# Nanobody design against a PIN domain-containing protein

The target was a PIN domain-containing protein from Actinomycetota.

Target sequence: MNERGRLVVLDASAVLAWLMRERGKEIVDRMLAVAVVPASALTEALYRAVERRHALPAGELYQSLLVAGIAVEAVTEPDAVRAGELIAWSRTHDEDRLHRSLSLGDGLCIAVAERLDLVVTGGDDYWASVPMRVDYAPFR

Starting nanobody, numbered sequentially along the chain: QVQLVESGGGLVQPRGSLRLSCAASGFTIDDYVFSWYRQAPGKEREMVSTILVYLNVTNYSDSVKGRFTISRDNAKNTVYLHMNSLKPEDTAVYYCNARLGFDSPWGQGTQVTVSS

Structure prediction before any mutation:
Amino acid sequence: MNERGRLVVLDASAVLAWLMRERGKEIVDRMLAVAVVPASALTEALYRAVERRHALPAGELYQSLLVAGIAVEAVTEPDAVRAGELIAWSRTHDEDRLHRSLSLGDGLCIAVAERLDLVVTGGDDYWASVPMRVDYAPFR
Amino acid sequence: QVQLVESGGGLVQPRGSLRLSCAASGFTIDDYVFSWYRQAPGKEREMVSTILVYLNVTNYSDSVKGRFTISRDNAKNTVYLHMNSLKPEDTAVYYCNARLGFDSPWGQGTQVTVSS
């Protein structure tokens, strides 16, 4: 369910860029108060930050995101079905031998954004070619 | 010093139009979230419209959707609320707000009165 006043869904890369102070972090910082983060994208951003030896544990990173104003959105059964469709599409329409396709997390994030009817933002140019029902806008 | 100044309010007949302006100084609007709120006498302040300037993504309350348009002009460092098909129920003080991280400045407000 979309909270009133939310404008954008962040994928894991956007969240991670903010957590790890990577390129684009300033733009993501401006979005947090109007952002929705799917639970699956939150999971990915948190474990990747820990893998990359962030000084804070995952629980404290999560609290910092909440203080910054994000809303976390649950992944639902319809999201799982839609994500399956998107991921399958991406694996059967790889016209580039670089093997670009959607990960499980990517498919779930797009599906949540579609259900909420919100723009989704991330750092992967491939998403611009995916036939999603909402707009994709890269943050960097 | 960071400041927002609202202008453009006034008295208007039903079905009329107004354009409100929110002029920002002390920072550039380019990357920030701006919102218009309104407060009618005896009521709580309510959100009217919000814009994420960087992506030009907008949202509207149900009560104004289709009649009001939020926009920006980065060159003039100003956010606008274009109000069409005005109704007596739109009578309120309108406030602009910017989200700058730790600071979320508000303007002083501009009165909009729609005659009944």
């Amino acid at each position: 369910m979309n909270e009133r006043g939310r404008l954008v869904v962040l994928d894991a890369s956007a969240v991670l860029a903010w957590l790890m102070r990577e390129r684009g972090k300033e733009i993501v910082d401006r979005m947090l108060a109007v952002a929705v983060v799917p639970a699956s994208a939150l999971t990915e951003a948190l474990y990747r930050a820990v893998e990359r030896r962030h000084a804070l544990p995952a629980g404290e990173l999560y609290q910092s995101l909440l203080v910054a104003g994000i809303a976390v959105e649950a992944v639902t059964e319809p999201d799982a079905v839609r994500a399956g469709e998107l991921i399958a599409w991406s694996r059967t329409h790889d016209e580039d031998r670089l093997h670009r396709s959607l990960s499980l997390g990517d498919g779930l994030c797009i599906a949540v954004a579609e259900r909420l009817d919100l723009v989704v933002t991330g750092g992967d140019d491939y998403w611009a070619s995916v036939p999603m029902r909402v707009d994709y806008a890269p943050f960097r | 010093q960071v400041q927002l100044v609202e202008s453009g309010g006034g008295l208007v007949q039903p079905r009329g139009s107004l354009r409100l302006s929110c002029a920002a100084s002390g920072f550039t609007i380019d990357d920030y979230v701006f919102s218009w709120y309104r407060q009618a006498p005896g009521k709580e302040r309510e959100m009217v419209s919000t814009i994420l300037v960087y992506l030009n993504v907008t949202n509207y309350s149900d009560s104004v959707k289709g009649r009001f348009t939020i926009s920006r002009d980065n060159a003039k460092n100003t956010v606008y609320l274009h109000m069409n098909s005005l109704k007596p129920e739109d009578t309120a003080v309108y406030y602009c707000n910017a989200r700058l991280g730790f600071d979320s400045p508000w303007g002083q407000g501009t009165q909009v009165t729609v005659s009944s």

All structures and effects on binding were computed, reflecting a model's judgement of each interface rather than any measurement.

## 1. L55K

The CDR2 mutation L55K was predicted to impair binding. Neither sequence docked convincingly, so contacts could not explain the cost of replacing leucine with a charged lysine. The starting nanobody remained the working design.

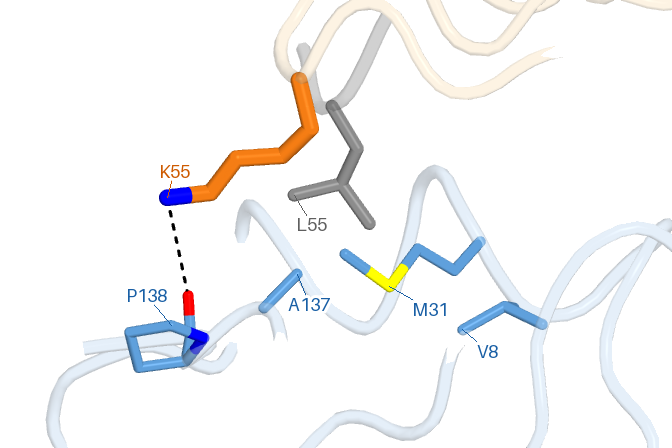
L55K near target V8, M31, A137 and P138, with the old side chain gray, the new one orange and target residues blue. The close-ups each come from a single predicted structure, whose polar contacts are dashed; the text goes by what most predictions agree on, which may be fewer bonds.

## 2. D31S, V57M and R99L

Together, D31S in CDR1, V57M in CDR2 and R99L in CDR3 gave a large predicted gain and became the working design. A defined pose emerged: S31 hydrogen-bonded to target R30, M57 lay against target V119, and L99 met target R4. Removing an arginine near R4 may have relieved charge repulsion, although this candidate could not apportion the credit.

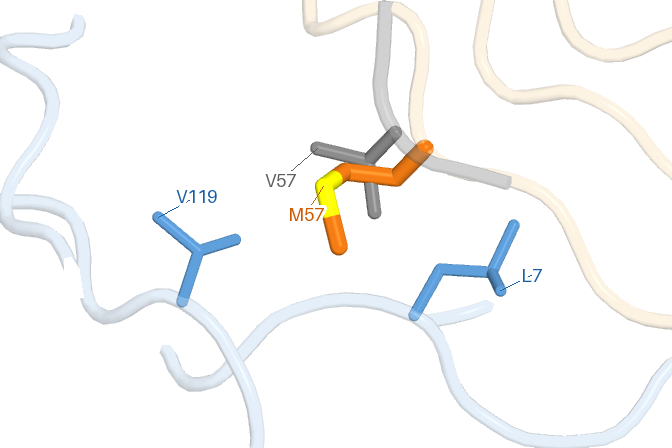
V57M beside target L7 and V119.

## 3. S31E, L52F and Y54V

Combining S31E in CDR1 with L52F and Y54V in CDR2 produced a poorer predicted binder. E31 formed a salt bridge with target R30. F52 kept leucine's contacts with target L7 and V8 but exchanged M31 for V119, while V54 retained target I27 and added M31. The pose shifted, bringing binder Y37 to target R4 but separating binder V33, M47 and T50 from target V34, E3 and R4, respectively. The new contacts apparently did not compensate.

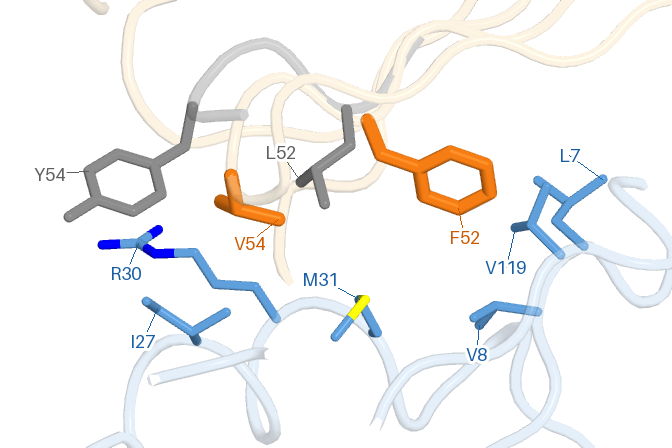
L52F and Y54V among target L7, V8, I27, R30, M31 and V119, with the old binder laid onto the new pose.

## 4. Y32K, T50V and Y54L

Y32K in CDR1, with T50V and Y54L in CDR2, caused a large predicted loss. Binder Y32 had rested against target R30, whereas lysine, sharing that arginine's charge, found no stable partner. Position 50 moved from target R4 to L7, and L54 only grazed target I27. In the shifted pose, binder M57 gained target V8, but binder L52 and L55 both lost it. No single mutation could be blamed.

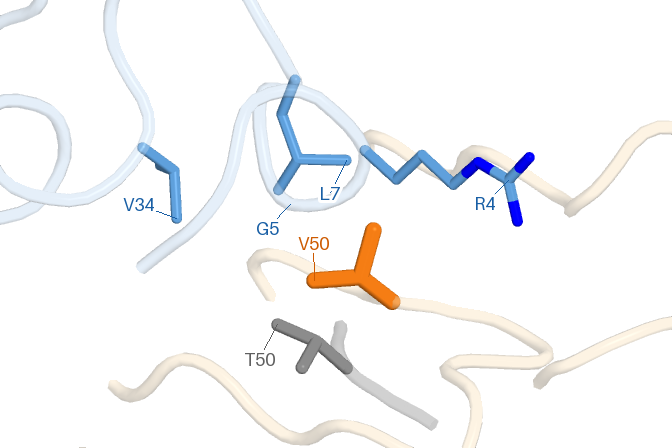
T50V near target R4, G5, L7 and V34.

## 5. S31E and L52P

Pairing S31E in CDR1 with L52P in CDR2 was predicted to be strongly deleterious. No reliable pose remained to preserve the serine's hydrogen bond to target R30 or the leucine's packing against target L7, V8 and M31. Proline may have distorted CDR2, but its effect was not separated from that of the glutamate.

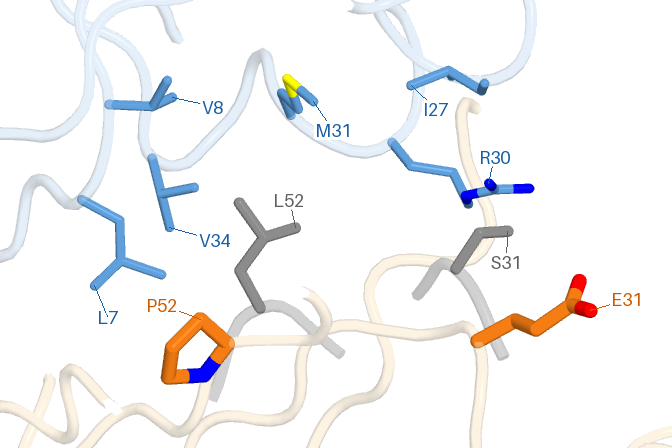
L52P and S31E near target L7, V8, I27, R30, M31 and V34.

## 6. Y54F and T58V

The CDR2 mutations Y54F and T58V made a much poorer predicted binder. Y54 had contacted target I27, and T58 had only brushed target L7. Each mutation eliminated a hydroxyl with little change in size, yet the model could no longer place the nanobody confidently. The earlier contacts did not explain why.

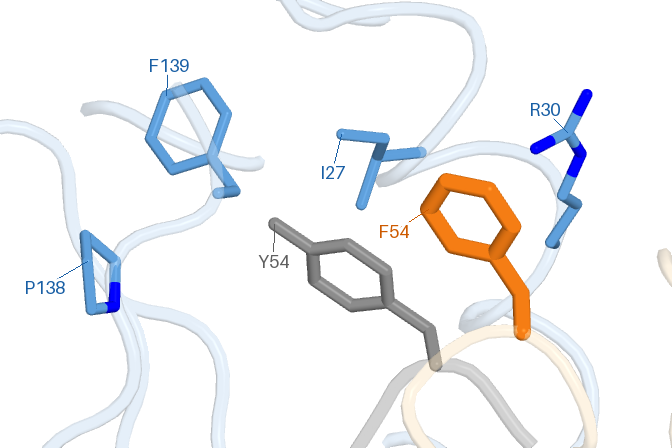
Y54F near target I27, R30, P138 and F139.

## 7. L52T

On its own, L52T in CDR2 was predicted to impair binding severely, and no dependable pose was found. Threonine, shorter and more polar than leucine, probably could not cover the hydrophobic patch formed by target L7, V8 and M31.

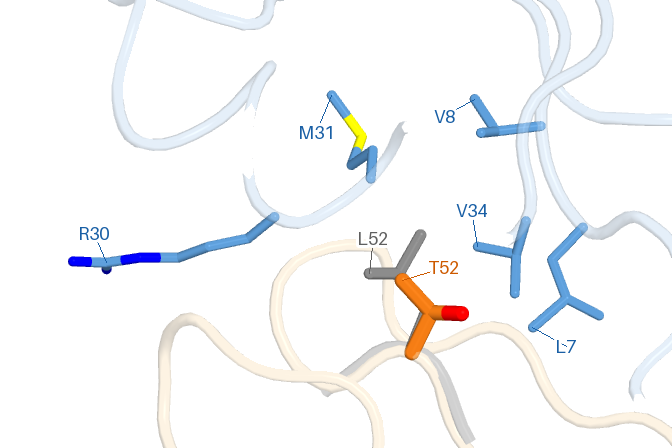
L52T near target L7, V8, R30, M31 and V34, with the variant laid onto the earlier design's pose.

## 8. L55F

L55F in CDR2 was predicted to be beneficial. Leucine had reached only target V8, whereas phenylalanine also engaged M31, T121 and A137. The broader ring appeared to fill a largely nonpolar site more completely, and the mutation entered the working design.

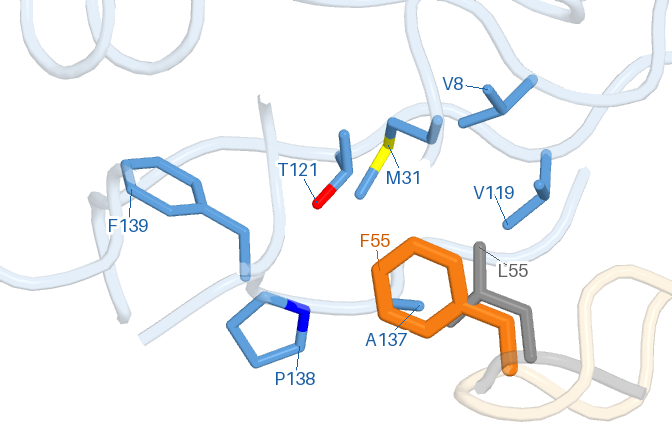
L55F among target V8, M31, V119, T121, A137, P138 and F139.

## 9. L99M

A large predicted loss followed L99M in CDR3. Leucine had packed against target R4, but with methionine the pose became uncertain. Since both are hydrophobic, leucine's compact, branched shape may have mattered.

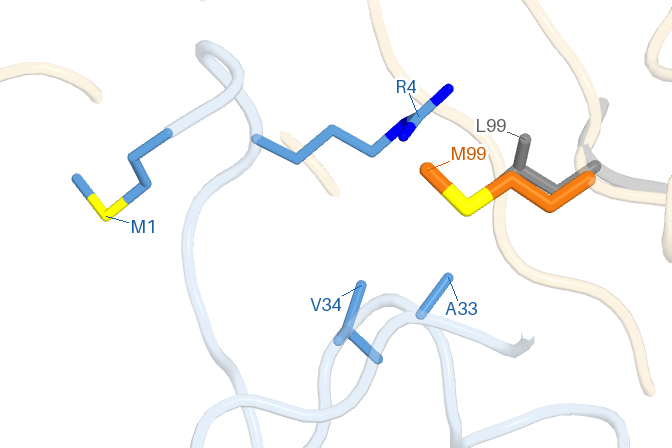
L99M near target M1, R4, A33 and V34.

## 10. L52I, Y54H and L99A

L52I and Y54H in CDR2, together with L99A in CDR3, were predicted to be very harmful, leaving no credible pose. The mutations moved the branch point of a side chain facing target L7, V8 and M31, put a smaller, polar ring at the contact with target I27, and truncated a partner of target R4. Any of these could have contributed.

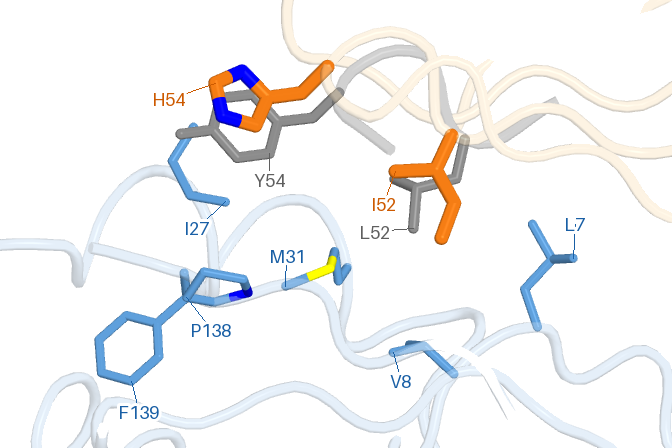
L52I and Y54H near target L7, V8, I27, M31, P138 and F139.

## 11. M57V and S104N

M57V in CDR2 and S104N in CDR3 yielded a better predicted binder, and both joined the working design. The restored valine touched target L7 as well as V119, which methionine had already contacted. Position 104 had no lasting target contact before or after. Improved packing at 57 was therefore plausible, although an indirect effect of N104 could not be excluded.

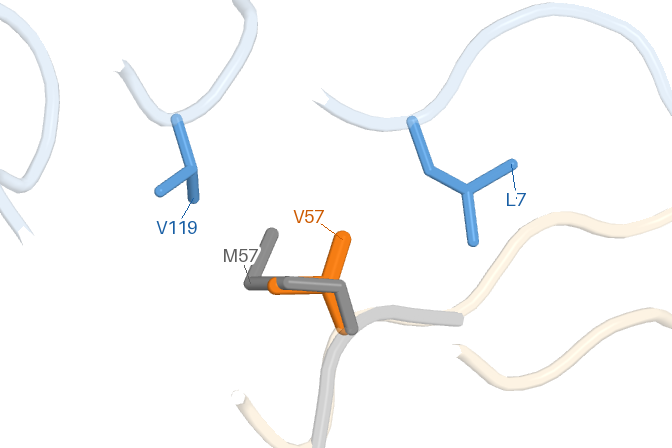
M57V beside target L7 and V119.

## 12. L99R

Reverting the CDR3 leucine through L99R was predicted to be highly deleterious. Arginine lay against target A33 instead of R4. Binder S35 and Y32 lost their hydrogen bonds to target R4 and R30, respectively, and binder M47 left target E3, with only small additions elsewhere. A long, positive side chain seemed ill suited to the space beside R4, suggesting that R99L had contributed to the earlier predicted gain.

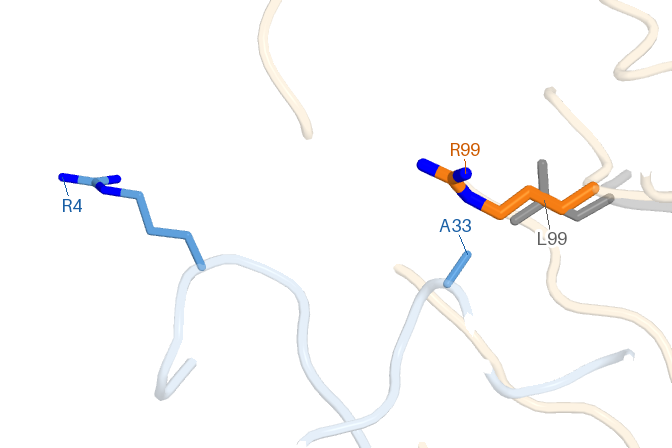
L99R near target R4 and A33.

## 13. T50S

T50S in CDR2 was predicted to be harmful. Threonine had packed against target R4 and L7, both of which serine scarcely reached, and binder Y32 lost its hydrogen bond to target R30. Because serine retains the hydroxyl, the missing methyl group was the likely cause.

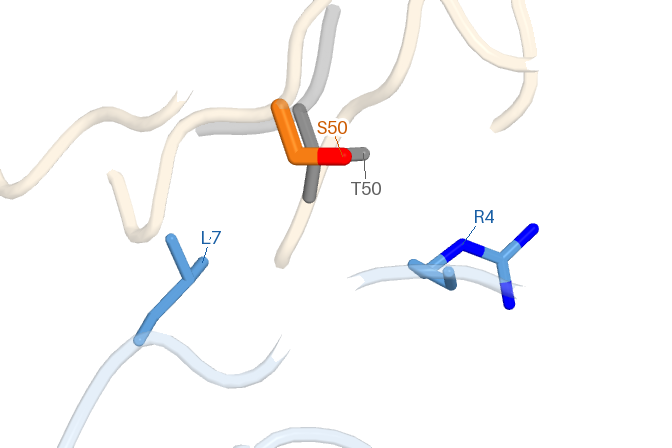
T50S beside target R4 and L7.

## 14. N97Y

The CDR3 mutation N97Y brought a large predicted loss. Asparagine had hydrogen-bonded to target R4, whereas tyrosine made no persistent contact. The bonds from binder S35 to target R4 and binder Y32 to target R30 also disappeared, as did binder M47's contact with target E3. The bulky ring probably disrupted the polar arrangement around R4.

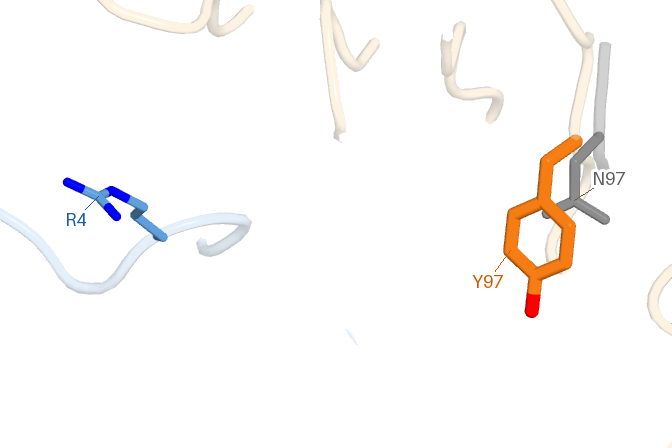
N97Y near target R4.

## 15. F55H

With F55H in CDR2, the candidate was a poorer predicted binder. Phenylalanine by now contacted target V8, M31, T121, A137 and P138. Histidine hydrogen-bonded to T121 but kept only the packing against A137. Neither that bond nor a new contact between binder Y54 and target F139 appeared to replace the lost hydrophobic coverage.

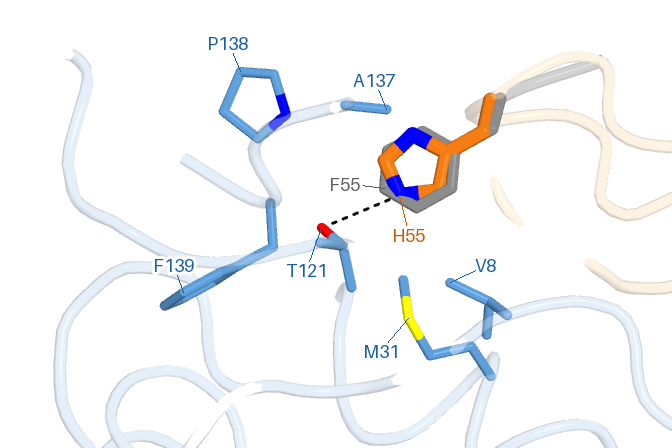
F55H among target V8, M31, T121, A137, P138 and F139.

## 16. Y32F

Y32F in CDR1 was predicted to be neutral and was not adopted. The ring stayed against target R30 without tyrosine's hydrogen bond, while binder T50 lost contact with target R4. The hydroxyl thus seemed dispensable.

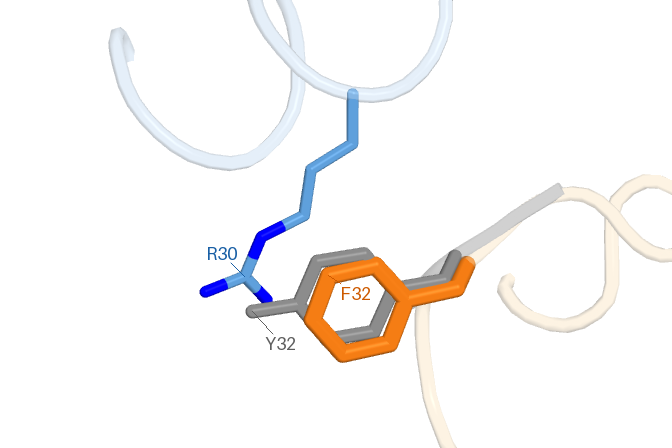
Y32F beside target R30.

## The resulting design and the target's preferences

The best design was candidate 11, carrying D31S, L55F, R99L and S104N. It had a confidently modelled interface and was a far better predicted binder than the starting nanobody.

Final sequence: QVQLVESGGGLVQPRGSLRLSCAASGFTIDSYVFSWYRQAPGKEREMVSTILVYFNVTNYSDSVKGRFTISRDNAKNTVYLHMNSLKPEDTAVYYCNALLGFDNPWGQGTQVTVSS

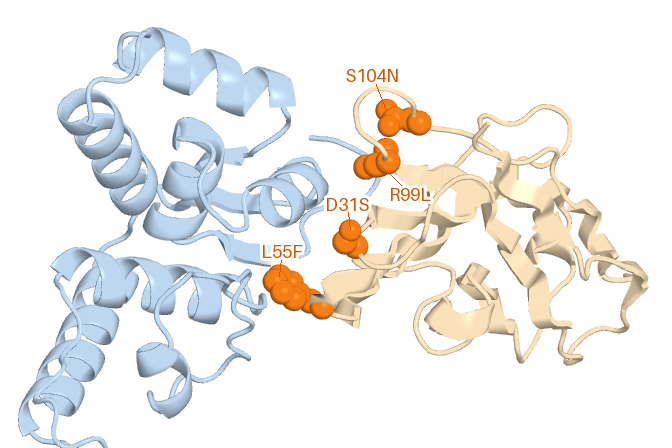
The final complex, with the target pale blue, the binder pale orange and side chains differing from the start as orange spheres.

The predictions favored hydrophobic CDR2 side chains over the target's nonpolar surface: leucine at 52 against V8 and M31, phenylalanine at 55 extending to A137 and P138, and, less certainly, valine at 57 against L7 and V119. Binder Y54 covered target I27, although its replacements were never tested alone.

Around target R4, they favored a closely fitted, uncharged environment. Binder S35 and N97 hydrogen-bonded to it, N59 bonded to its backbone, and Y37, M47, T50 and L99 supplied packing. At target R30, binder S31 provided a hydrogen bond, and either tyrosine or phenylalanine served at 32.

The predictions argued against polar replacements at 52 and 55, serine at 50, a bulky ring at 97, and arginine or methionine at 99. A new salt bridge or hydrogen bond did not improve predicted binding in candidates that also gave up established packing.